# A nanobody against heat shock protein 15

The nanobody covered two parts of heat shock protein 15: a patch of short strands and their adjoining loops, and a C-terminal helix that runs into a tryptophan-bearing tail. All structures and binding changes described here were computed, not measured.

Target: MEAASAIRLDKWLFFARFFKTRSLAAKVVTDGGIRVNGQRVSKPSASVRVGDTLTFTQGHNVRVVMVRAPGERRGPASEAQALYEDRSPPPAPRDQTAPRAEPGGRPTKKARRVLDRDAGWHEAD

Starting nanobody: QLQLVESGGGLVQAGGSMRLSCAASRNIRYYDVGWHRQAPGKQRELVAKIEDTVPDYADSVKGRFTISRDNTKNTVYLQMNSLKVEDTAVYYCAAKYPFSTGAYWGQGTQVTVSS

Backbone model:
Amino acid sequence: MEAASAIRLDKWLFFARFFKTRSLAAKVVTDGGIRVNGQRVSKPSASVRVGDTLTFTQGHNVRVVMVRAPGERRGPASEAQALYEDRSPPPAPRDQTAPRAEPGGRPTKKARRVLDRDAGWHEAD
Amino acid sequence: QLQLVESGGGLVQAGGSMRLSCAASRNIRYYDVGWHRQAPGKQRELVAKIEDTVPDYADSVKGRFTISRDNTKNTVYLQMNSLKVEDTAVYYCAAKYPFSTGAYWGQGTQVTVSS
């Protein structure tokens, strides 16, 4: 296994075609939208290596990918797909069962904090 | 797909302690993990979670419950101390990828705290 397979995070995301421009990839990283091996990364220049797992949002979809190669360029889609193993969860089903709004008064500050804390914890299909 | 199986529930006296375990069917190192509970007639509520290595707790359990995980055993734990009757509930383990809008859930384990 070649140990010199590191690449900048923003560059790799661009080569793998997750974002249309390197600047957009860098912005997503700076905005805190990427975890590398479970830890948030805010530096677009952070090193990414073969075997690293990246978690991020692409539009509304969660992507989970394991880096297979650093890549040499932004090539066609088939070349880009070879740079990673896709482990993304299936897209969440539409939540048609969400409670309809019922009149109930305003949430308290405590209830508001509970709602914010619980966001994102729904059943996967 | 990820499977989660809770264990360690049962009957315990108020003031006692209990430790719940949640075994995962695959490596959960990069997942956010949590425990939820549902008492009879109530909505399911988040009890504890670990996101980005930082634990967080519902106000009702702070200082009494501790969430942890052992990635070498693919297991999530909930240590519950100073148990109260109102802690009686079915406790569910949950795991999700970071930023995901959905989670994988276990079947639950009953915890009953008697006075």
């Amino acid at each position: 296994m070649e140990a010199a397979s590191a690449i900048r995070l923003d560059k790799w995301l661009f080569f793998a075609r997750f974002f249309k421009t390197r600047s957009l990839a860098a912005k997503v990283v700076t905005d805190g939208g990427i975890r590398v091996n479970g830890q948030r990364v805010s530096k677009p220049s952070a090193s990414v290596r073969v075997g690293d797992t990246l978690t991020f949002t692409q539009g509304h979809n969660v992507r989970v990918v394991m880096v297979r190669a650093p890549g040499e360029r932004r090539g066609p889609a088939s070349e880009a797909q070879a740079l990673y193993e896709d482990r993304s969860p299936p897209p969440a089903p539409r939540d048609q069962t969400a409670p309809r709004a019922e009149p109930g008064g305003r949430p308290t500050k405590k209830a508001r904090r509970v709602l914010d804390r619980d966001a994102g914890w729904h059943e996967a299909d | 797909q990820l499977q989660l199986v809770e264990s360690g529930g049962g009957l315990v006296q108020a003031g006692g302690s209990m430790r719940l375990s949640c075994a995962a069917s695959r490596n959960i190192r990069y997942y956010d993990v949590g425990w939820h509970r549902q008492a009879p007639g109530k909505q399911r509520e988040l009890v504890a979670k670990i996101e980005d290595t930082v634990p967080d707790y519902a106000d009702s359990v702070k200082g009494r419950f501790t969430i942890s995980r052992d990635n070498t055993k693919n297991t999530v734990y909930l240590q519950m101390n100073s148990l109260k009757v109102e802690d009686t509930a079915v406790y569910y383990c949950a795991a999700k990828y970071p930023f995901s809008t959905g989670a994988y859930w276990g079947q639950g384990t009953q915890v009953t705290v008697s006075s």

Numbering is sequential along each chain, not an antibody scheme. Residues belong to the binder unless assigned to the target. Initially, CDR1 and CDR3 covered the strand patch, while CDR3, CDR2 and the framework met the helix and tail. Each variant was made from the best design so far, called the template.

## 1. Position 99

Mutating phenylalanine 99 to threonine was predicted to impair binding. The ring had rested against target Gly33, Arg35 and Phe56, a surface that small, polar threonine probably could not cover. The variant could not be placed reliably and was dropped.

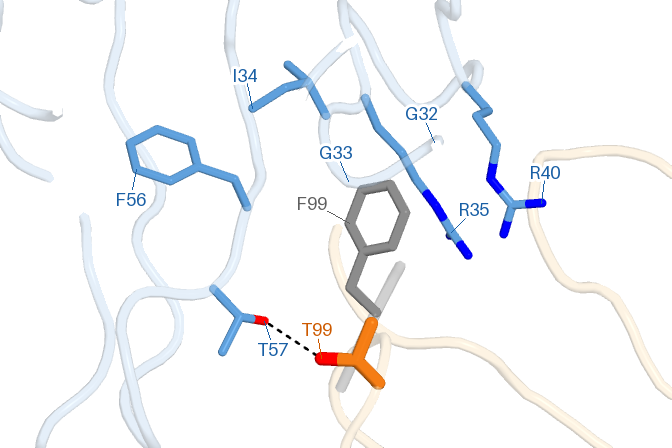
Phenylalanine 99 (old side chain, gray) to threonine (new, orange), with target Gly33, Arg35 and Phe56 (blue). Throughout, dashed lines are the polar contacts of just the one model drawn; some don't hold up in repeat predictions, and the text doesn't count them.

## 2. Positions 101 and 102

Against the template, threonine 101 to serine with glycine 102 to valine won on predicted binding. Both positions had only grazed the target. Now Ser101 made a main-chain hydrogen bond with target His122, and Val102 laid its nonpolar side chain against target Ala124. Neither mutation was tested alone, and both were kept.

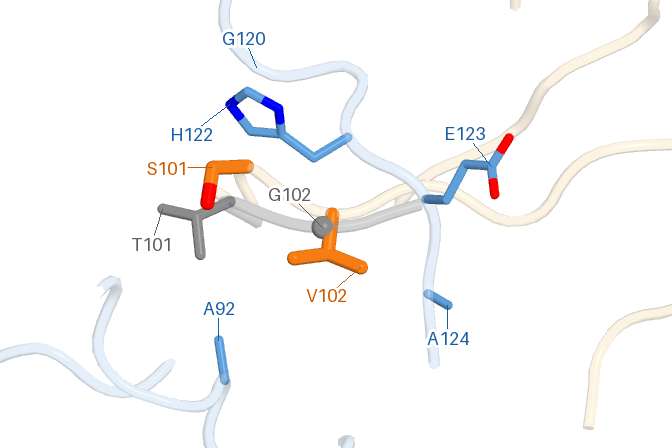
Threonine 101 to serine and glycine 102 to valine, with target His122 and Ala124.

## 3. Positions 32 and 101

Following aspartate 32 to asparagine and serine 101 to threonine, the complex showed weaker modelled binding. Neutral Asn32 lost the salt bridge to target Arg35, whereas Thr101 retained the backbone bond to target His122. The missing charge seemed the likelier cause, although it was not isolated. The template stood.

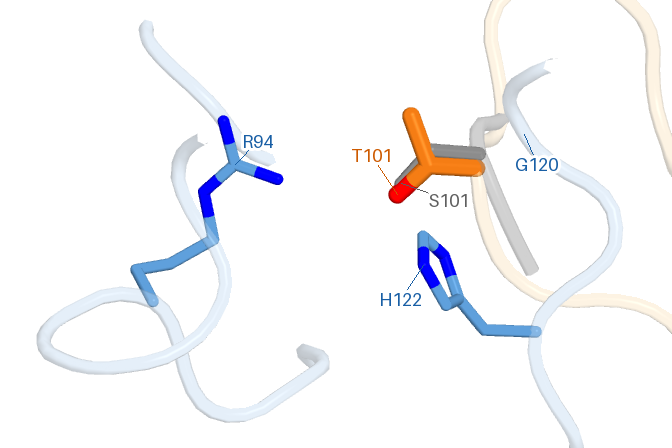
Serine 101 to threonine, with target Gly120 and His122.

## 4. Positions 57 and 98

The computed effect of tyrosine 57 to leucine with proline 98 to threonine was strongly unfavorable. Tyr57 had only brushed target Arg117, but Pro98 had sat against target Arg35 and Thr55 and may have stiffened CDR3. No dependable structure emerged, either mutation could have been responsible, and both were discarded.

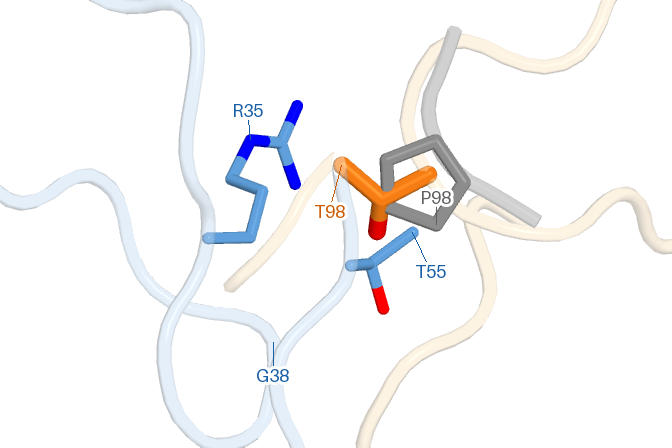
Proline 98 to threonine, laid onto the template's pose, with target Arg35 and Thr55.

## 5. Position 56

Here aspartate 56 to alanine kept predicted binding about steady. A marginal contact with target Arg117 disappeared, as did a salt bridge from Asp59 to target Arg113, apparently at little cost. The template was retained.

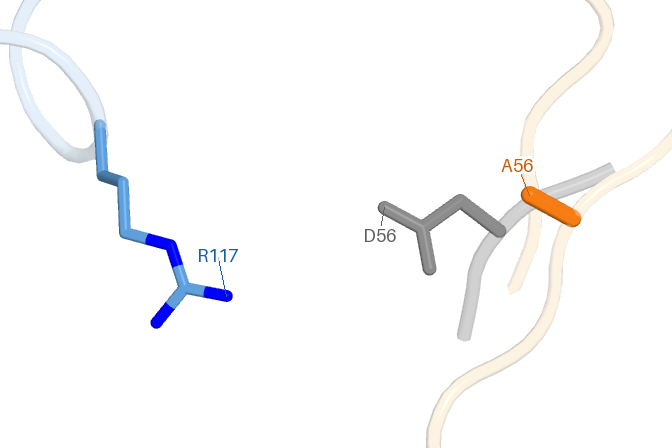
Aspartate 56 to alanine, with target Arg117.

## 6. Position 97

Tyrosine 97 to tryptophan brought a predicted improvement and was adopted. Tyrosine had touched target Val64 and Pro89. Tryptophan lay along target Pro89, Ala92, Pro93 and Gln96, with a backbone hydrogen bond to the last. Its broader ring plausibly suited this proline-rich stretch, though the whole binder also shifted, drawing Tyr30 away from target Asn37 and Thr53.

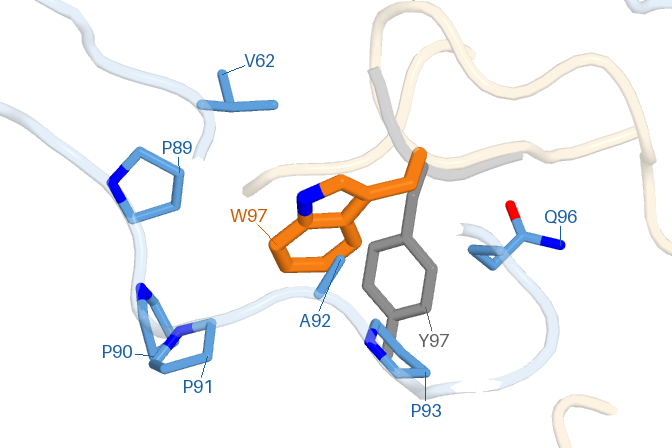
Tyrosine 97 to tryptophan, the old binder laid onto the new pose, with target Pro89, Ala92 and Pro93.

## 7. Position 30

Against the template, tyrosine 30 to leucine won on modelled binding and was carried forward. Tyrosine had leaned on target Pro89 and Pro90, whereas the smaller leucine settled against target Asn37 and Thr53. The binder moved again, and Asp52 gained a salt bridge to target Arg40, so the benefit may have reflected overall seating as well as local fit.

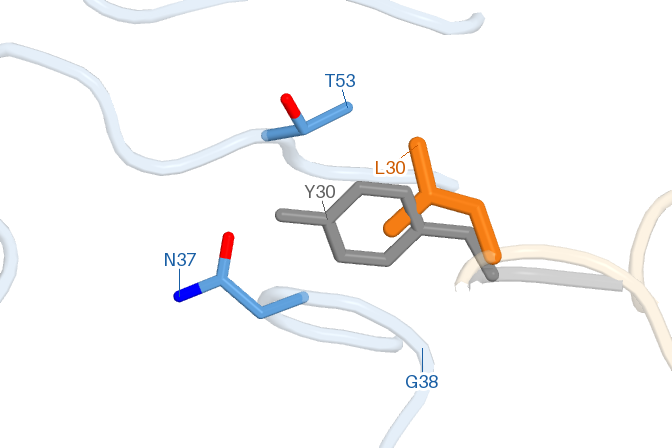
Tyrosine 30 to leucine, the old binder laid onto the new pose, with target Asn37 and Thr53.

## 8. Position 29

Following arginine 29 to glutamate, predicted binding was far weaker, and arginine stayed. It had only skimmed target Asn37 and Gly38, and glutamate made no lasting contact. The charge reversal may have mattered, but the contacts did not explain so large a loss.

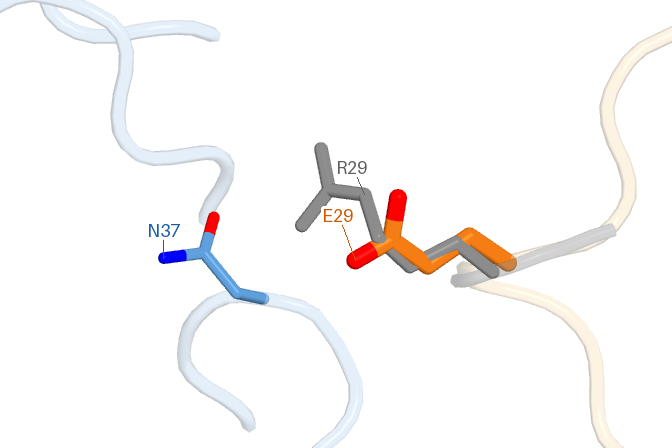
Arginine 29 to glutamate, with target Asn37.

## 9. Position 33

The effect of valine 33 to leucine was favorable for computed binding, and leucine joined the template. Both side chains scarcely reached target Trp121. Elsewhere, Lys96 gained a hydrogen bond to the backbone of target Gly120, while CDR2 lost two polar interactions. The benefit was probably indirect, perhaps arising from packing within the nanobody.

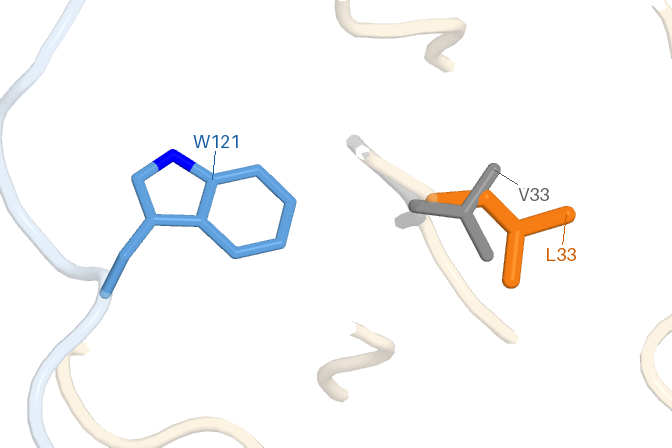
Valine 33 to leucine, with target Trp121.

## 10. Position 49

Here lysine 49 to aspartate left expected binding about level, and lysine remained. A hydrogen bond to the backbone of target Arg117 gave way to a salt bridge with its side chain, while contact with target Trp121 persisted. Repulsion from nearby target Asp118 may have offset the new attraction.

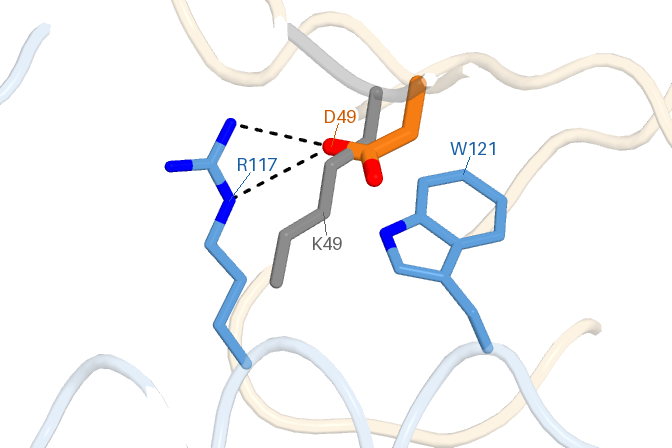
Lysine 49 to aspartate, with target Arg117 and Trp121.

## 11. Positions 31 and 102

Tyrosine 31 to leucine with valine 102 to lysine produced a predicted impairment, and neither was kept. Position 31 made no stable target contact in either form. Valine had touched target Ala92 and Ala124, and lysine reached only the latter. A charged side chain may suit these alanines poorly, but an indirect effect of Leu31 remained possible.

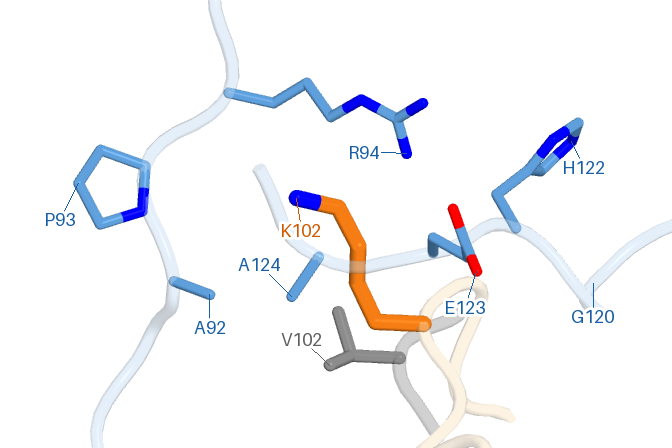
Valine 102 to lysine, with target Ala92 and Ala124.

## 12. Position 101

Against the template, serine 101 to glycine roughly tied on predicted binding and was not adopted. This position lost its main-chain bond to target His122, while His36 gained a hydrogen bond to the backbone of target Trp121. The tail apparently accepted alternative contacts.

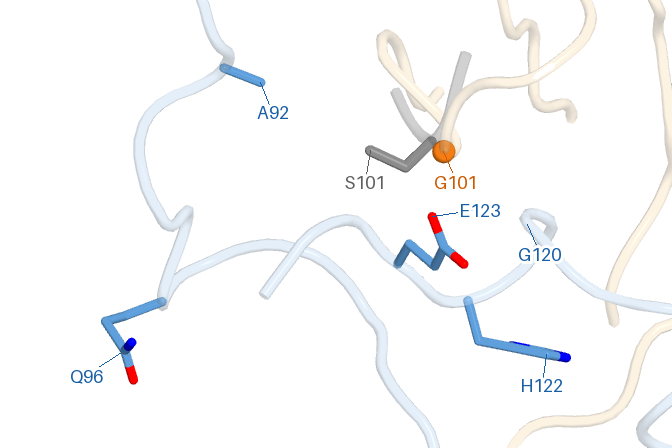
Serine 101 to glycine, with target Gly120 and His122.

## 13. Position 52

Following aspartate 52 to glutamate, the complex showed poorer computed binding, and the template stood. Aspartate had contacted target Gln39 and Arg40, hydrogen-bonding to the latter's backbone. Glutamate engaged only target Gln39. With the charge unchanged, the extra methylene probably spoiled the geometry.

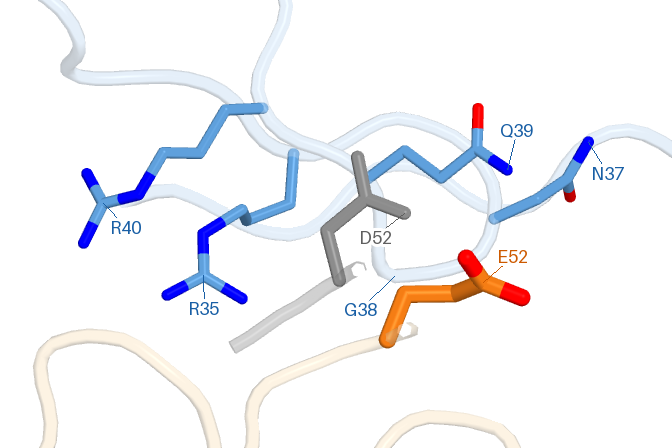
Aspartate 52 to glutamate, with target Gln39 and Arg40.

## 14. Position 49

The predicted effect of lysine 49 to arginine was unfavorable, so lysine stayed. Arginine formed a salt bridge with target Asp118 but gave up lysine's contacts with target Arg117 and Trp121, and Asp52 lost its hold on target Arg40. The bulkier group seemed to disrupt more than it added.

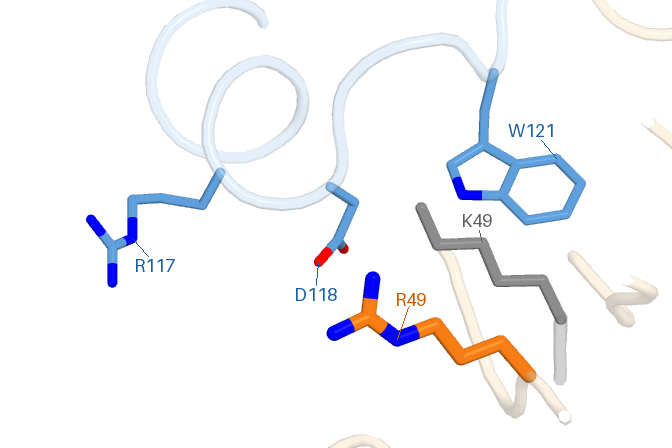
Lysine 49 to arginine, with target Arg117, Asp118 and Trp121.

## 15. Position 99

Here phenylalanine 99 to aspartate sharply lowered predicted binding and was rejected. The ring had spanned target Gly33 to Arg35 and target Thr55 to Thr57. The variant had no trustworthy placement. A carboxylate presumably could not replace that packing and would be costly to bury, even beside an arginine.

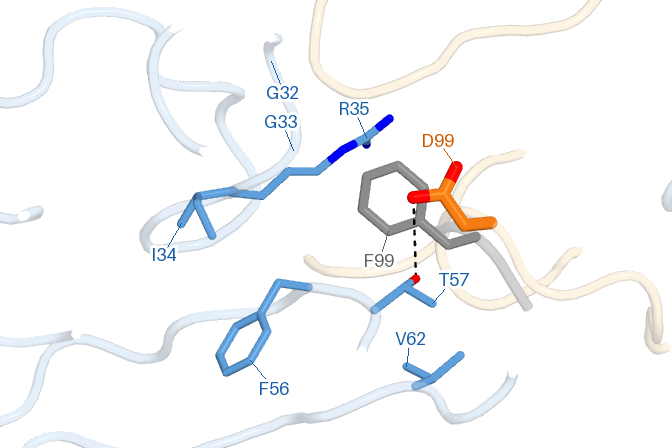
Phenylalanine 99 to aspartate, with target Gly33, Arg35 and Phe56.

## 16. Positions 30 and 94

Leucine 30 to tyrosine with alanine 94 to asparagine caused a large predicted impairment, and both were dropped. Leu30 had contacted target Asn37 and Thr53, and Ala94 had adjoined target Trp121. The variant could not be positioned with confidence. Tyr30 had already proved less favorable than leucine, and Asn94 may also have crowded the target tryptophan, but their shares were unresolved.

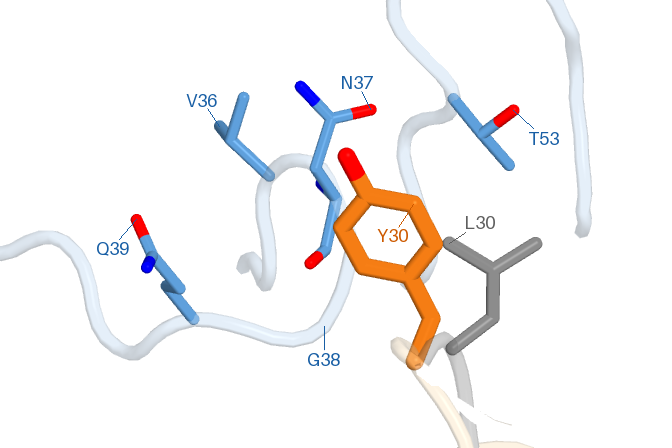
Leucine 30 to tyrosine, laid onto the template's pose, with target Asn37 and Thr53.

## The resulting design and the target's preferences

Variant 9 was the best overall, combining Leu30, Leu33, Trp97, Ser101 and Val102. Its interface was confidently modelled, and its predicted binding far surpassed that of the starting nanobody.

Final nanobody: QLQLVESGGGLVQAGGSMRLSCAASRNIRLYDLGWHRQAPGKQRELVAKIEDTVPDYADSVKGRFTISRDNTKNTVYLQMNSLKVEDTAVYYCAAKWPFSSVAYWGQGTQVTVSS

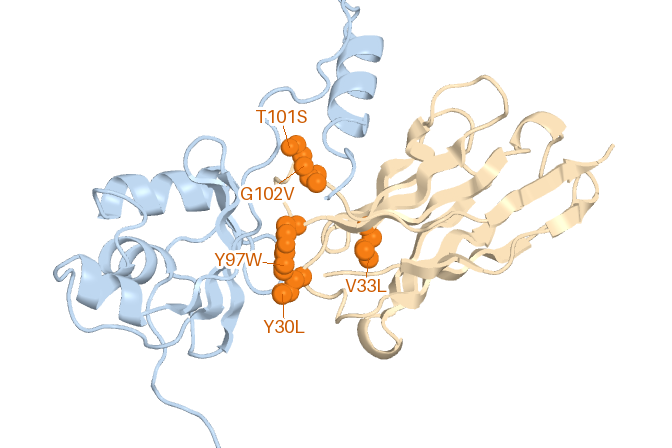
The final complex, with the target pale blue, the binder pale orange and the mutated side chains as orange spheres.

On the strand patch, the predictions favored nonpolar coverage: aromatic Phe99 across target Arg35 and Phe56, leucine at 30 against target Asn37 and Thr53, and tryptophan at 97, finally seated on target Val64 and Pro89. Short, acidic Asp52 suited the loop at target Arg40. Pro98 and the salt bridge from Asp32 to target Arg35 also appeared worth preserving, on evidence from paired mutations only.

At the tail, the favored arrangement surrounded target Trp121 with His36, Lys49, small Ala94, Lys96, Ala103 and Trp105, with leucine at 33 nearby. The CDR3 backbone paired with target His122 and Ala124, and nonpolar Val102 met target Ala92 and Ala124. Positions 56 and 101 tolerated smaller residues, and 49 tolerated aspartate, all without gain.

The predictions disfavored small polar or acidic residues at 99, glutamate at 29, and larger side chains of the same charge at 49 and 52.